Antibody variants against a YdhG-like protein from Proteiniclasticum

A glutamate on a helix of the target, a YdhG-like domain-containing protein from Proteiniclasticum, meets both chains of the starting antibody Fv. All structures and outcomes here are computed predictions, untested by experiment.

Target: MKTCKKCGTAYEKEKGHVCEVEKKEVESYILSQREEIQPLLREIRETILSAVPGAYEKISWKMPTFYKTHDIIHFAAFKNHWGLYPGPVAIEHFKERFEGLTYSKGAVQFPYDRPLDKKLIYDMTRWCHETGNHH

Starting Fv: VH: QVQLVQSGAEVKKPGSSVKVSCKASGGFSRYNTISWVRQAPGQGLEYLGYIAPTTGAARYNQKFKGRVTITADKSTSTAYMELSSLRSEDTAVYYCARNGIEGYFLTPFAYWGQGTMVTVSS VL: DVVMTQSPLSLPVTLGQPASISCRSSQSLKLFTSGYSLYWFQQRPGQSPRRLIYKASNRDSGVPDRFSGSGSGTDFTLKISRVEAEDVGVYYCMQNEESPYTFGQGTKLEIK

Modelled complex:
């Protein structure tokens, strides 16, 4: 039996807990962005959540972060692109699907003027969760 | 089709407040924003701010910070703009407008209400 | 604030002739997506504004193909290939690259 430090809700550790305060923090992050991209950011969030049923969300490192036992993946919005942060093993595994995208050791950048590739987001998130690779 | 229907004309005294309503006949989706723009007689258009009705988050033109409040009631599909401490220079037609959507991006001011005349006179 | 400057402010046009309206911004309107953060609106006499062009060059649904937008950076143009009587009104450009969103002064189009 645990108590959520953010909302005070009691829950069983094995069942987990969807914290409404943490969900509000992620929503607040999205609402702090330019209004034009907010639907995009919500779709990214929904795609990630669909890839891992029951995943939790929070703000960590100043970005939306999705986790169960461990952190799975992050995203962030910037002026001219958004970024996905699946960790370096995932970047190496998926890099052949990054045609034309800028990427680094633990992150890949998606210019806003590229169509949203929901399949890639889903596959990377699913892979990070199933393999436990993040970092 | 979506229509934005605004409340009727108002005559107000300096120092009072006015609250203009904007009802969206098709309701609000999570991708909607309602913006407010005014036009003084014979003048151009001036942006006041917007609200995302499903979340209640609002942003304001800093020129009007402290005097303008934008709210929404999702259950009645209605947005509101309240302007306080009215002056004669606030006499204008007040419009609400709703975004369009292209893919996953909002585009501003795609659909406009009919306007609400607010006259501030002593 | 980003200043939007329209030219001309008054535009008398012979029916059936082309019209061109210029809009300049005090800074680049480079959009984070394709296109530019520049929009065109028409306000017919006694009516609400109507959006004609979004992202500098895209015509809204129901807008006649005689209207076109072009430009880049700080310089944008709205063109009407053949002016019709129903085109009388005031035309505004608007930017949403920076908050607050700002409009040009307007261009009044009249049939001479």
């Amino acid at each position: 039996m645990k108590t959520c430090k953010k909302c005070g809700t009691a829950y069983e550790k094995e069942k987990g807990h969807v914290c409404e305060v943490e969900k509000k923090e992620v929503e607040s992050y999205i609402l702090s962005q330019r209004e034009e991209i907010q639907p995009l950011l919500r779709e990214i969030r929904e795609t990630i959540l669909s890839a891992v049923p029951g995943a939790y969300e929070k703000i960590s490192w100043k970005m939306p972060t999705f986790y169960k036992t461990h952190d799975i993946i992050h995203f962030a919005a910037f002026k001219n692109h958004w970024g996905l942060y699946p960790g370096p093993v995932a970047i190496e595994h998926f890099k052949e699907r990054f045609e034309g995208l800028t990427y680094s050791k633990g992150a890949v950048q998606f210019p806003y003027d590229r169509p949203l590739d929901k399949k890639l987001i889903y596959d990377m998130t699913r892979w990070c969760h199933e393999t436990g690779n993040h970092h | 089709q979506v229509q934005l229907v605004q409340s009727g004309a108002e005559v107000k005294k300096p120092g009072s407040s006015v609250k203009v309503s904007c009802k969206a006949s098709g309701g609000f989706s999570r991708y909607n924003t309602i913006s407010w723009v005014r036009q003084a007689p014979g003048q151009g258009l001036e942006y006041l701010g917007y609200i995302a009705p499903t979340t209640g988050a609002a942003r304001y033109n800093q020129k009007f910070k402290g005097r303008v409040t934008i709210t929404a009631d999702k259950s009645t599909s209605t947005a509101y703009m309240e302007l306080s401490s009215l002056r004669s220079e606030d006499t204008a037609v007040y419009y609400c407008a709703r975004n369009g959507i292209e893919g996953y991006f909002l585009t501003p001011f795609a659909y406009w209400g009919q306007g609400t005349m607010v006259t501030v006179s002593s | 604030d980003v200043v939007m400057t329209q030219s001309p402010l008054s535009l008398p046009v012979t029916l059936g002739q082309p019209a061109s309206i210029s809009c300049r911004s005090s800074q680049s309107l480079k959009l984070f997506t394709s296109g530019y953060s520049l929009y065109w609106f028409q306000q017919r006499p006694g009516q609400s504004p109507r959006r004609l062009i979004y992202k500098a060059s895209n015509r809204d649904s129901g807008v006649p193909d005689r209207f076109s937008g072009s430009g880049s950076g700080t310089d944008f143009t709205l063109k009407i290939s053949r002016v019709e009587a129903e085109d009388v009104g005031v035309y505004y450009c608007m930017q949403n690259e920076e908050s607050p969103y700002t409009f040009g002064q307007g261009t009044k189009l009249e049939i001479k």

HC and LC mark the antibody's heavy and light chains, each numbered sequentially, and residues without a chain label belong to the target. The glutamate is E35.

HC R59→Y, in CDR-H2, is superior to the start by the score. The arginine hydrogen-bonds to the backbone of L31, whereas the tyrosine has no lasting contact. The light chain adjusts: LC T33 leaves Y112 to hydrogen-bond with E36, LC K55 pairs with E36, and R34 trades a salt bridge with LC E97 for a hydrogen bond with LC S37. The benefit may therefore be indirect. This variant becomes the incumbent.

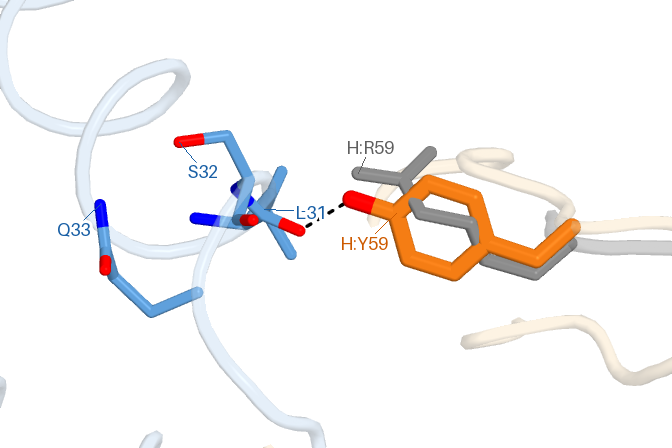
HC R59→Y beside L31, S32 and Q33, with the old side chain gray, the new one orange and target residues blue. Throughout, dashed lines are the polar contacts of just the one model drawn; the text follows the consensus of the predictions, so the two can differ.

HC N99→T, in CDR-H3, is expected to help greatly. The asparagine has no stable partner on the target, and the threonine only grazes E35. Elsewhere, HC I101 settles against P39 and LC T33 switches its hydrogen bonding from E36 to D113, while LC F32 loses R34 and E36. The branched threonine may favor a better loop shape, since its own contact explains little. The replacement is carried forward.

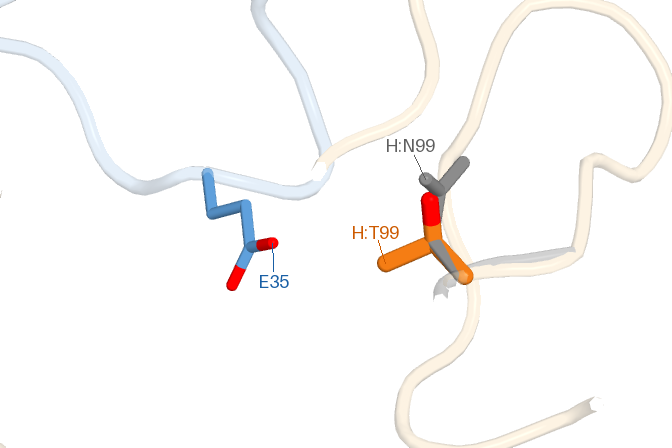
HC N99→T near E35.

With HC Y31→R, in CDR-H1, the antibody is predicted to bind much more weakly. The tyrosine lies against P39 and R42. The arginine keeps P39 and forms a salt bridge with E43, but loses R42. A flat ring probably suits this surface better than a flexible cation near the positive R42. The tyrosine stays.

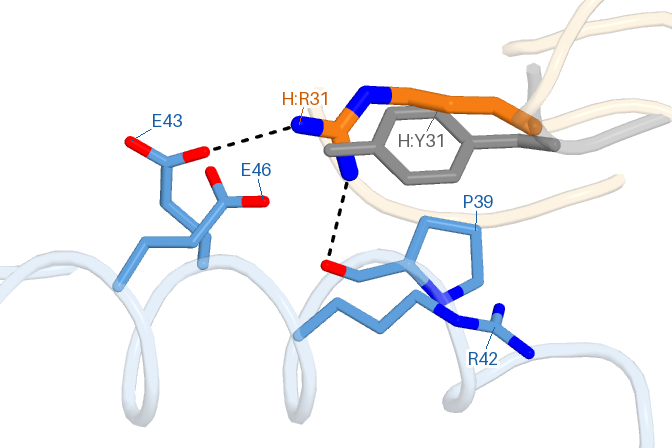
HC Y31→R with P39, R42, E43 and E46.

HC Y50→F, in CDR-H2, is far inferior by the score. The tyrosine rests against E35, but the variant cannot be placed reliably on the target, so its contacts are unknown. Only a hydroxyl is removed, which suggests that this polar group matters. The incumbent stands.

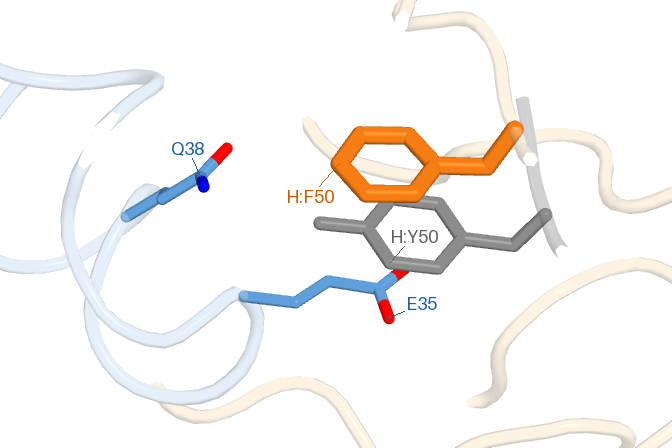
HC Y50→F near E35 and Q38.

LC E97→R, in CDR-L3, is expected to hurt. In the incumbent, the glutamate again forms a salt bridge with R34. The arginine makes a backbone hydrogen bond to R34 but brings positive charge close to both R34 and K79. Exchanging attraction for repulsion is the likely cost, and the glutamate is retained.

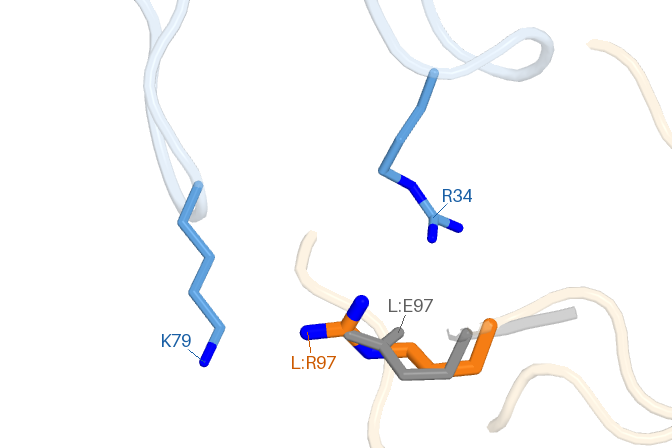
LC E97→R beside R34 and K79.

Much weaker binding is predicted for HC T33→R, in CDR-H1. The threonine touches E35 and hydrogen-bonds to it, and the arginine keeps touching it while forming a salt bridge. However, HC Y50 loses E35 and HC A57 loses L31. The long side chain may displace CDR-H2, at a cost that the charge pair cannot repay. The variant is set aside.

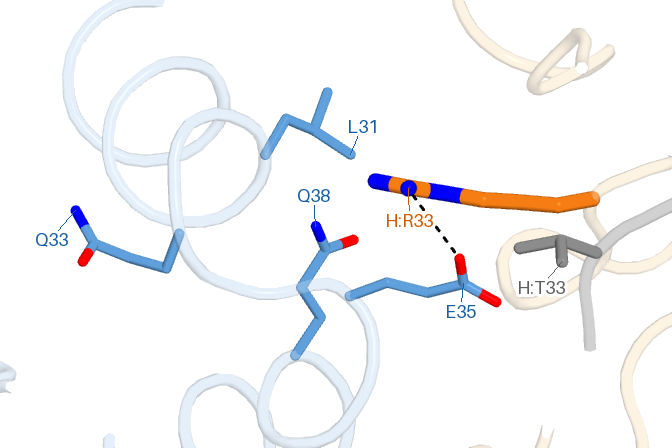
HC T33→R with L31, Q33, E35 and Q38.

HC F105→D, in CDR-H3, is expected to hurt badly. The phenylalanine covers a hydrophobic patch formed by I37, L40 and Y112, and with aspartate no dependable binding arrangement emerges. A small, charged group would presumably fill this space poorly and be costly to remove from water. The phenylalanine remains.

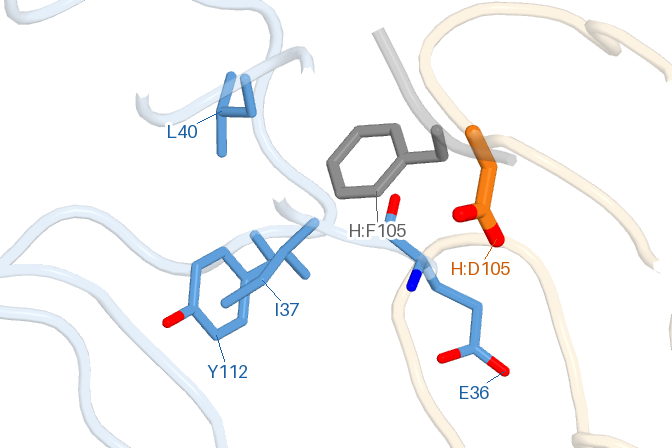
HC F105→D, with the variant laid onto the incumbent's pose, near E36, I37, L40 and Y112.

The variant HC T33→H, in CDR-H1, is predicted to bind more tightly. Histidine preserves the threonine's packing and hydrogen bond with E35, and also touches Q38 and hydrogen-bonds to R42. Among the surrounding shifts, HC R30 pairs with E43, HC Y50 takes over from HC T55 against L31, and HC Y31 loses R42. A compact ring able to donate and accept hydrogen bonds seems to fit where the longer arginine does not. This is the new incumbent.

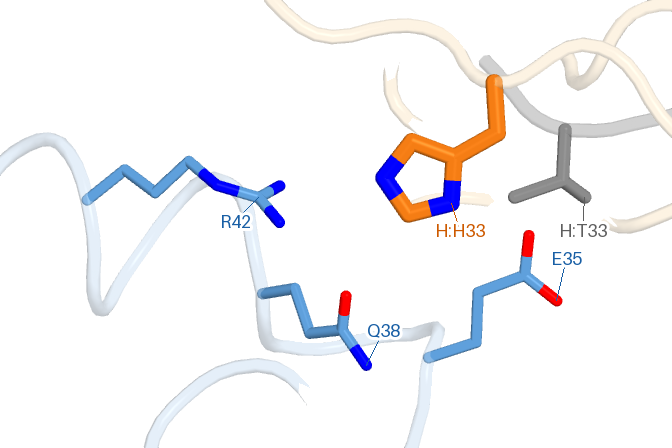
HC T33→H with E35, Q38 and R42.

By the score, HC Y104→V in CDR-H3 is far inferior. Both residues make a main-chain hydrogen bond with the L40 backbone, but the tyrosine spans L40, E43 and L116, while the valine reaches only L40. HC H33 also loses its bond to R42. Hydrophobic character alone appears insufficient without the ring's reach, and the tyrosine is kept.

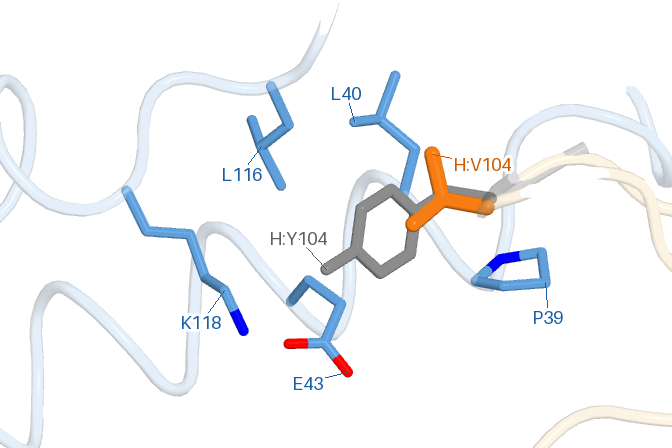
HC Y104→V with P39, L40, E43, L116 and K118.

LC T33→N, in CDR-L1, leaves predicted binding about the same. A glancing contact with Y112 and D113 gives way to an equally faint one with N80. LC N96 gains a hydrogen bond to E36, while HC H33 loses Q38 and R42 and HC Y50 loses L31. These shifts may offset one another. The incumbent is unchanged.

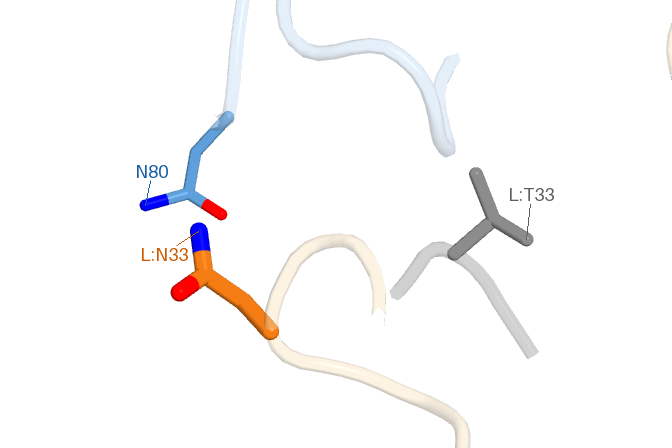
LC T33→N near N80, with the incumbent laid onto the variant's pose.

LC F32→M, also in CDR-L1, is roughly level with the incumbent by the score. The phenylalanine touches R34, E36, I37 and Y112, and the methionine only Y112. The contacts do not explain why this loss costs so little, though a nonpolar group against Y112 may be enough. The replacement is not adopted.

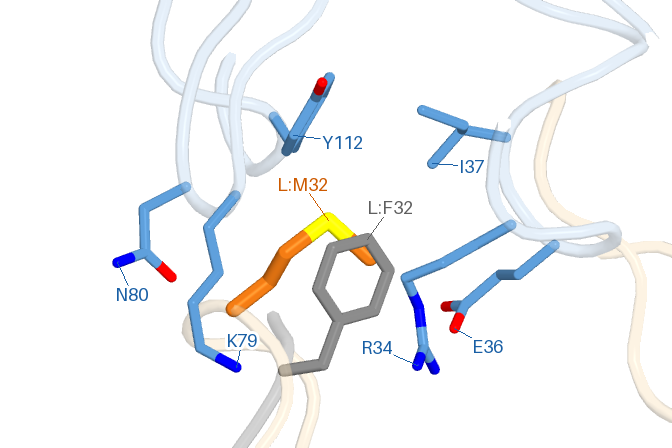
LC F32→M with R34, E36, I37, K79, N80 and Y112.

HC I101→S, in CDR-H3, is predicted to weaken binding. The isoleucine leans on P39, whereas the serine makes no persistent contact, and the rest of the interface is unchanged. The proline ring probably needs a nonpolar partner long enough to reach it. The isoleucine stays.

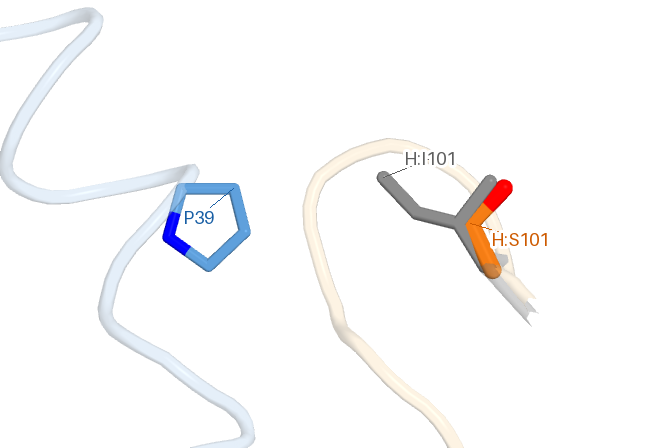
HC I101→S beside P39.

HC A110→Q, at the base of CDR-H3, is expected to make little difference. Neither residue engages the target, which plausibly explains why a larger, polar side chain is tolerated. The incumbent keeps its alanine.

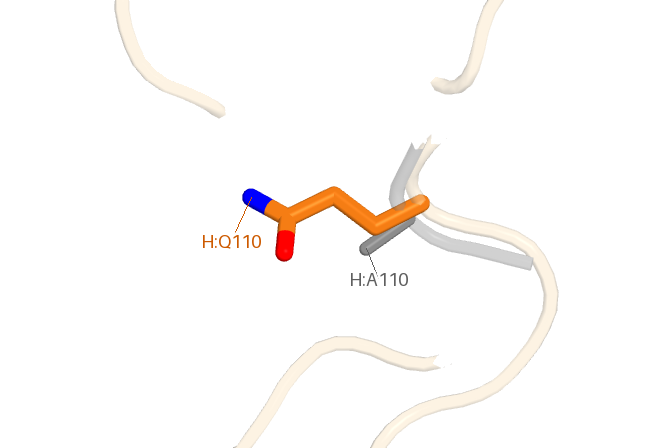
HC A110→Q, with no target residue close enough to draw.

HC L106→Y, in CDR-H3, is inferior by the score. The tyrosine retains the leucine's packing against E35 and P39 and its main-chain bond with E36, and adds a hydrogen bond to R42. New bonds also join HC H33 to Q38 and LC T33 to D113, but HC R30 and HC Y31 both lose their polar contacts with E43. The larger ring may disturb CDR-H1 enough to outweigh the gains. The leucine is retained.

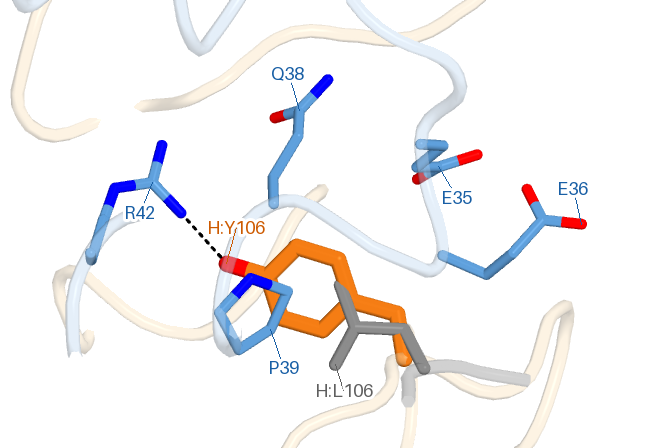
HC L106→Y with E35, E36, Q38, P39 and R42.

HC A52→Y, in CDR-H2, is expected to hurt considerably. The alanine just brushes R42, while the tyrosine lies against L31 and R42 and hydrogen-bonds to the latter. Meanwhile HC H33 loses its packing with Q38 and its bond to R42, and HC Y50 loses L31. The ring seems to take space that its neighbors use better, and the variant is dropped.

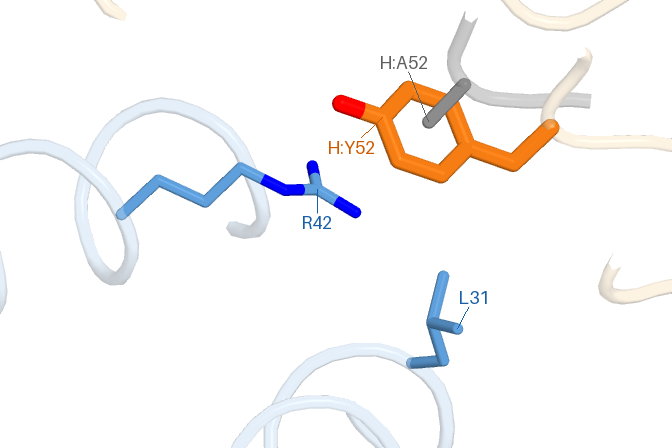
HC A52→Y beside L31 and R42.

The best design of the series carries HC R59→Y, HC N99→T and HC T33→H. It is far superior to the start by the score, and its interface is predicted with confidence.

Final Fv: VH: QVQLVQSGAEVKKPGSSVKVSCKASGGFSRYNHISWVRQAPGQGLEYLGYIAPTTGAAYYNQKFKGRVTITADKSTSTAYMELSSLRSEDTAVYYCARTGIEGYFLTPFAYWGQGTMVTVSS VL: DVVMTQSPLSLPVTLGQPASISCRSSQSLKLFTSGYSLYWFQQRPGQSPRRLIYKASNRDSGVPDRFSGSGSGTDFTLKISRVEAEDVGVYYCMQNEESPYTFGQGTKLEIK

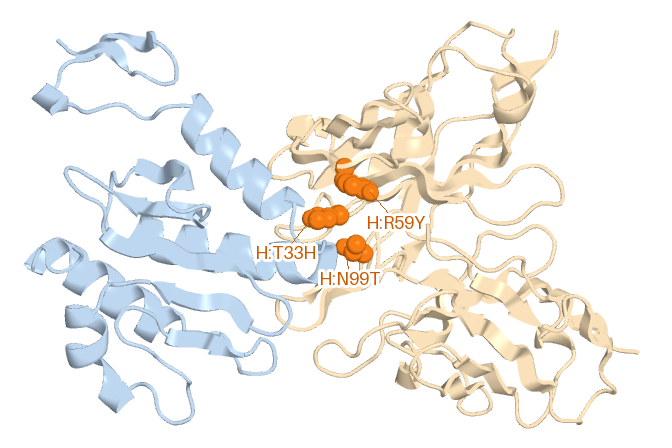
The final complex, with the target pale blue, the antibody pale orange and the side chains that differ from the start as orange spheres.

Against this target, the predictions favor a CDR-H3 that supplies well-fitted nonpolar surface: an aromatic ring at HC 104 reaching across L40, E43 and L116, phenylalanine at HC 105 against I37, L40 and Y112, and aliphatic side chains at HC 101 and HC 106 around P39. Near E35, Q38 and R42 they favor rings that can hydrogen-bond, namely histidine at HC 33 and tyrosines at HC 31 and HC 50, with a small residue at HC 52. An acidic residue at LC 97 suits R34. Threonine at HC 99 and tyrosine at HC 59 are preferred despite little or no direct contact, while LC 32, LC 33 and HC 110 tolerate the replacements tried.

The predictions disfavor charge on the hydrophobic patch, shorter side chains at HC 101 and HC 104, loss of the HC Y50 hydroxyl, and arginine at HC 31, HC 33 or LC 97. They also disfavor a bulky ring at HC 52 or HC 106, where a new hydrogen bond comes with the loss of neighboring contacts.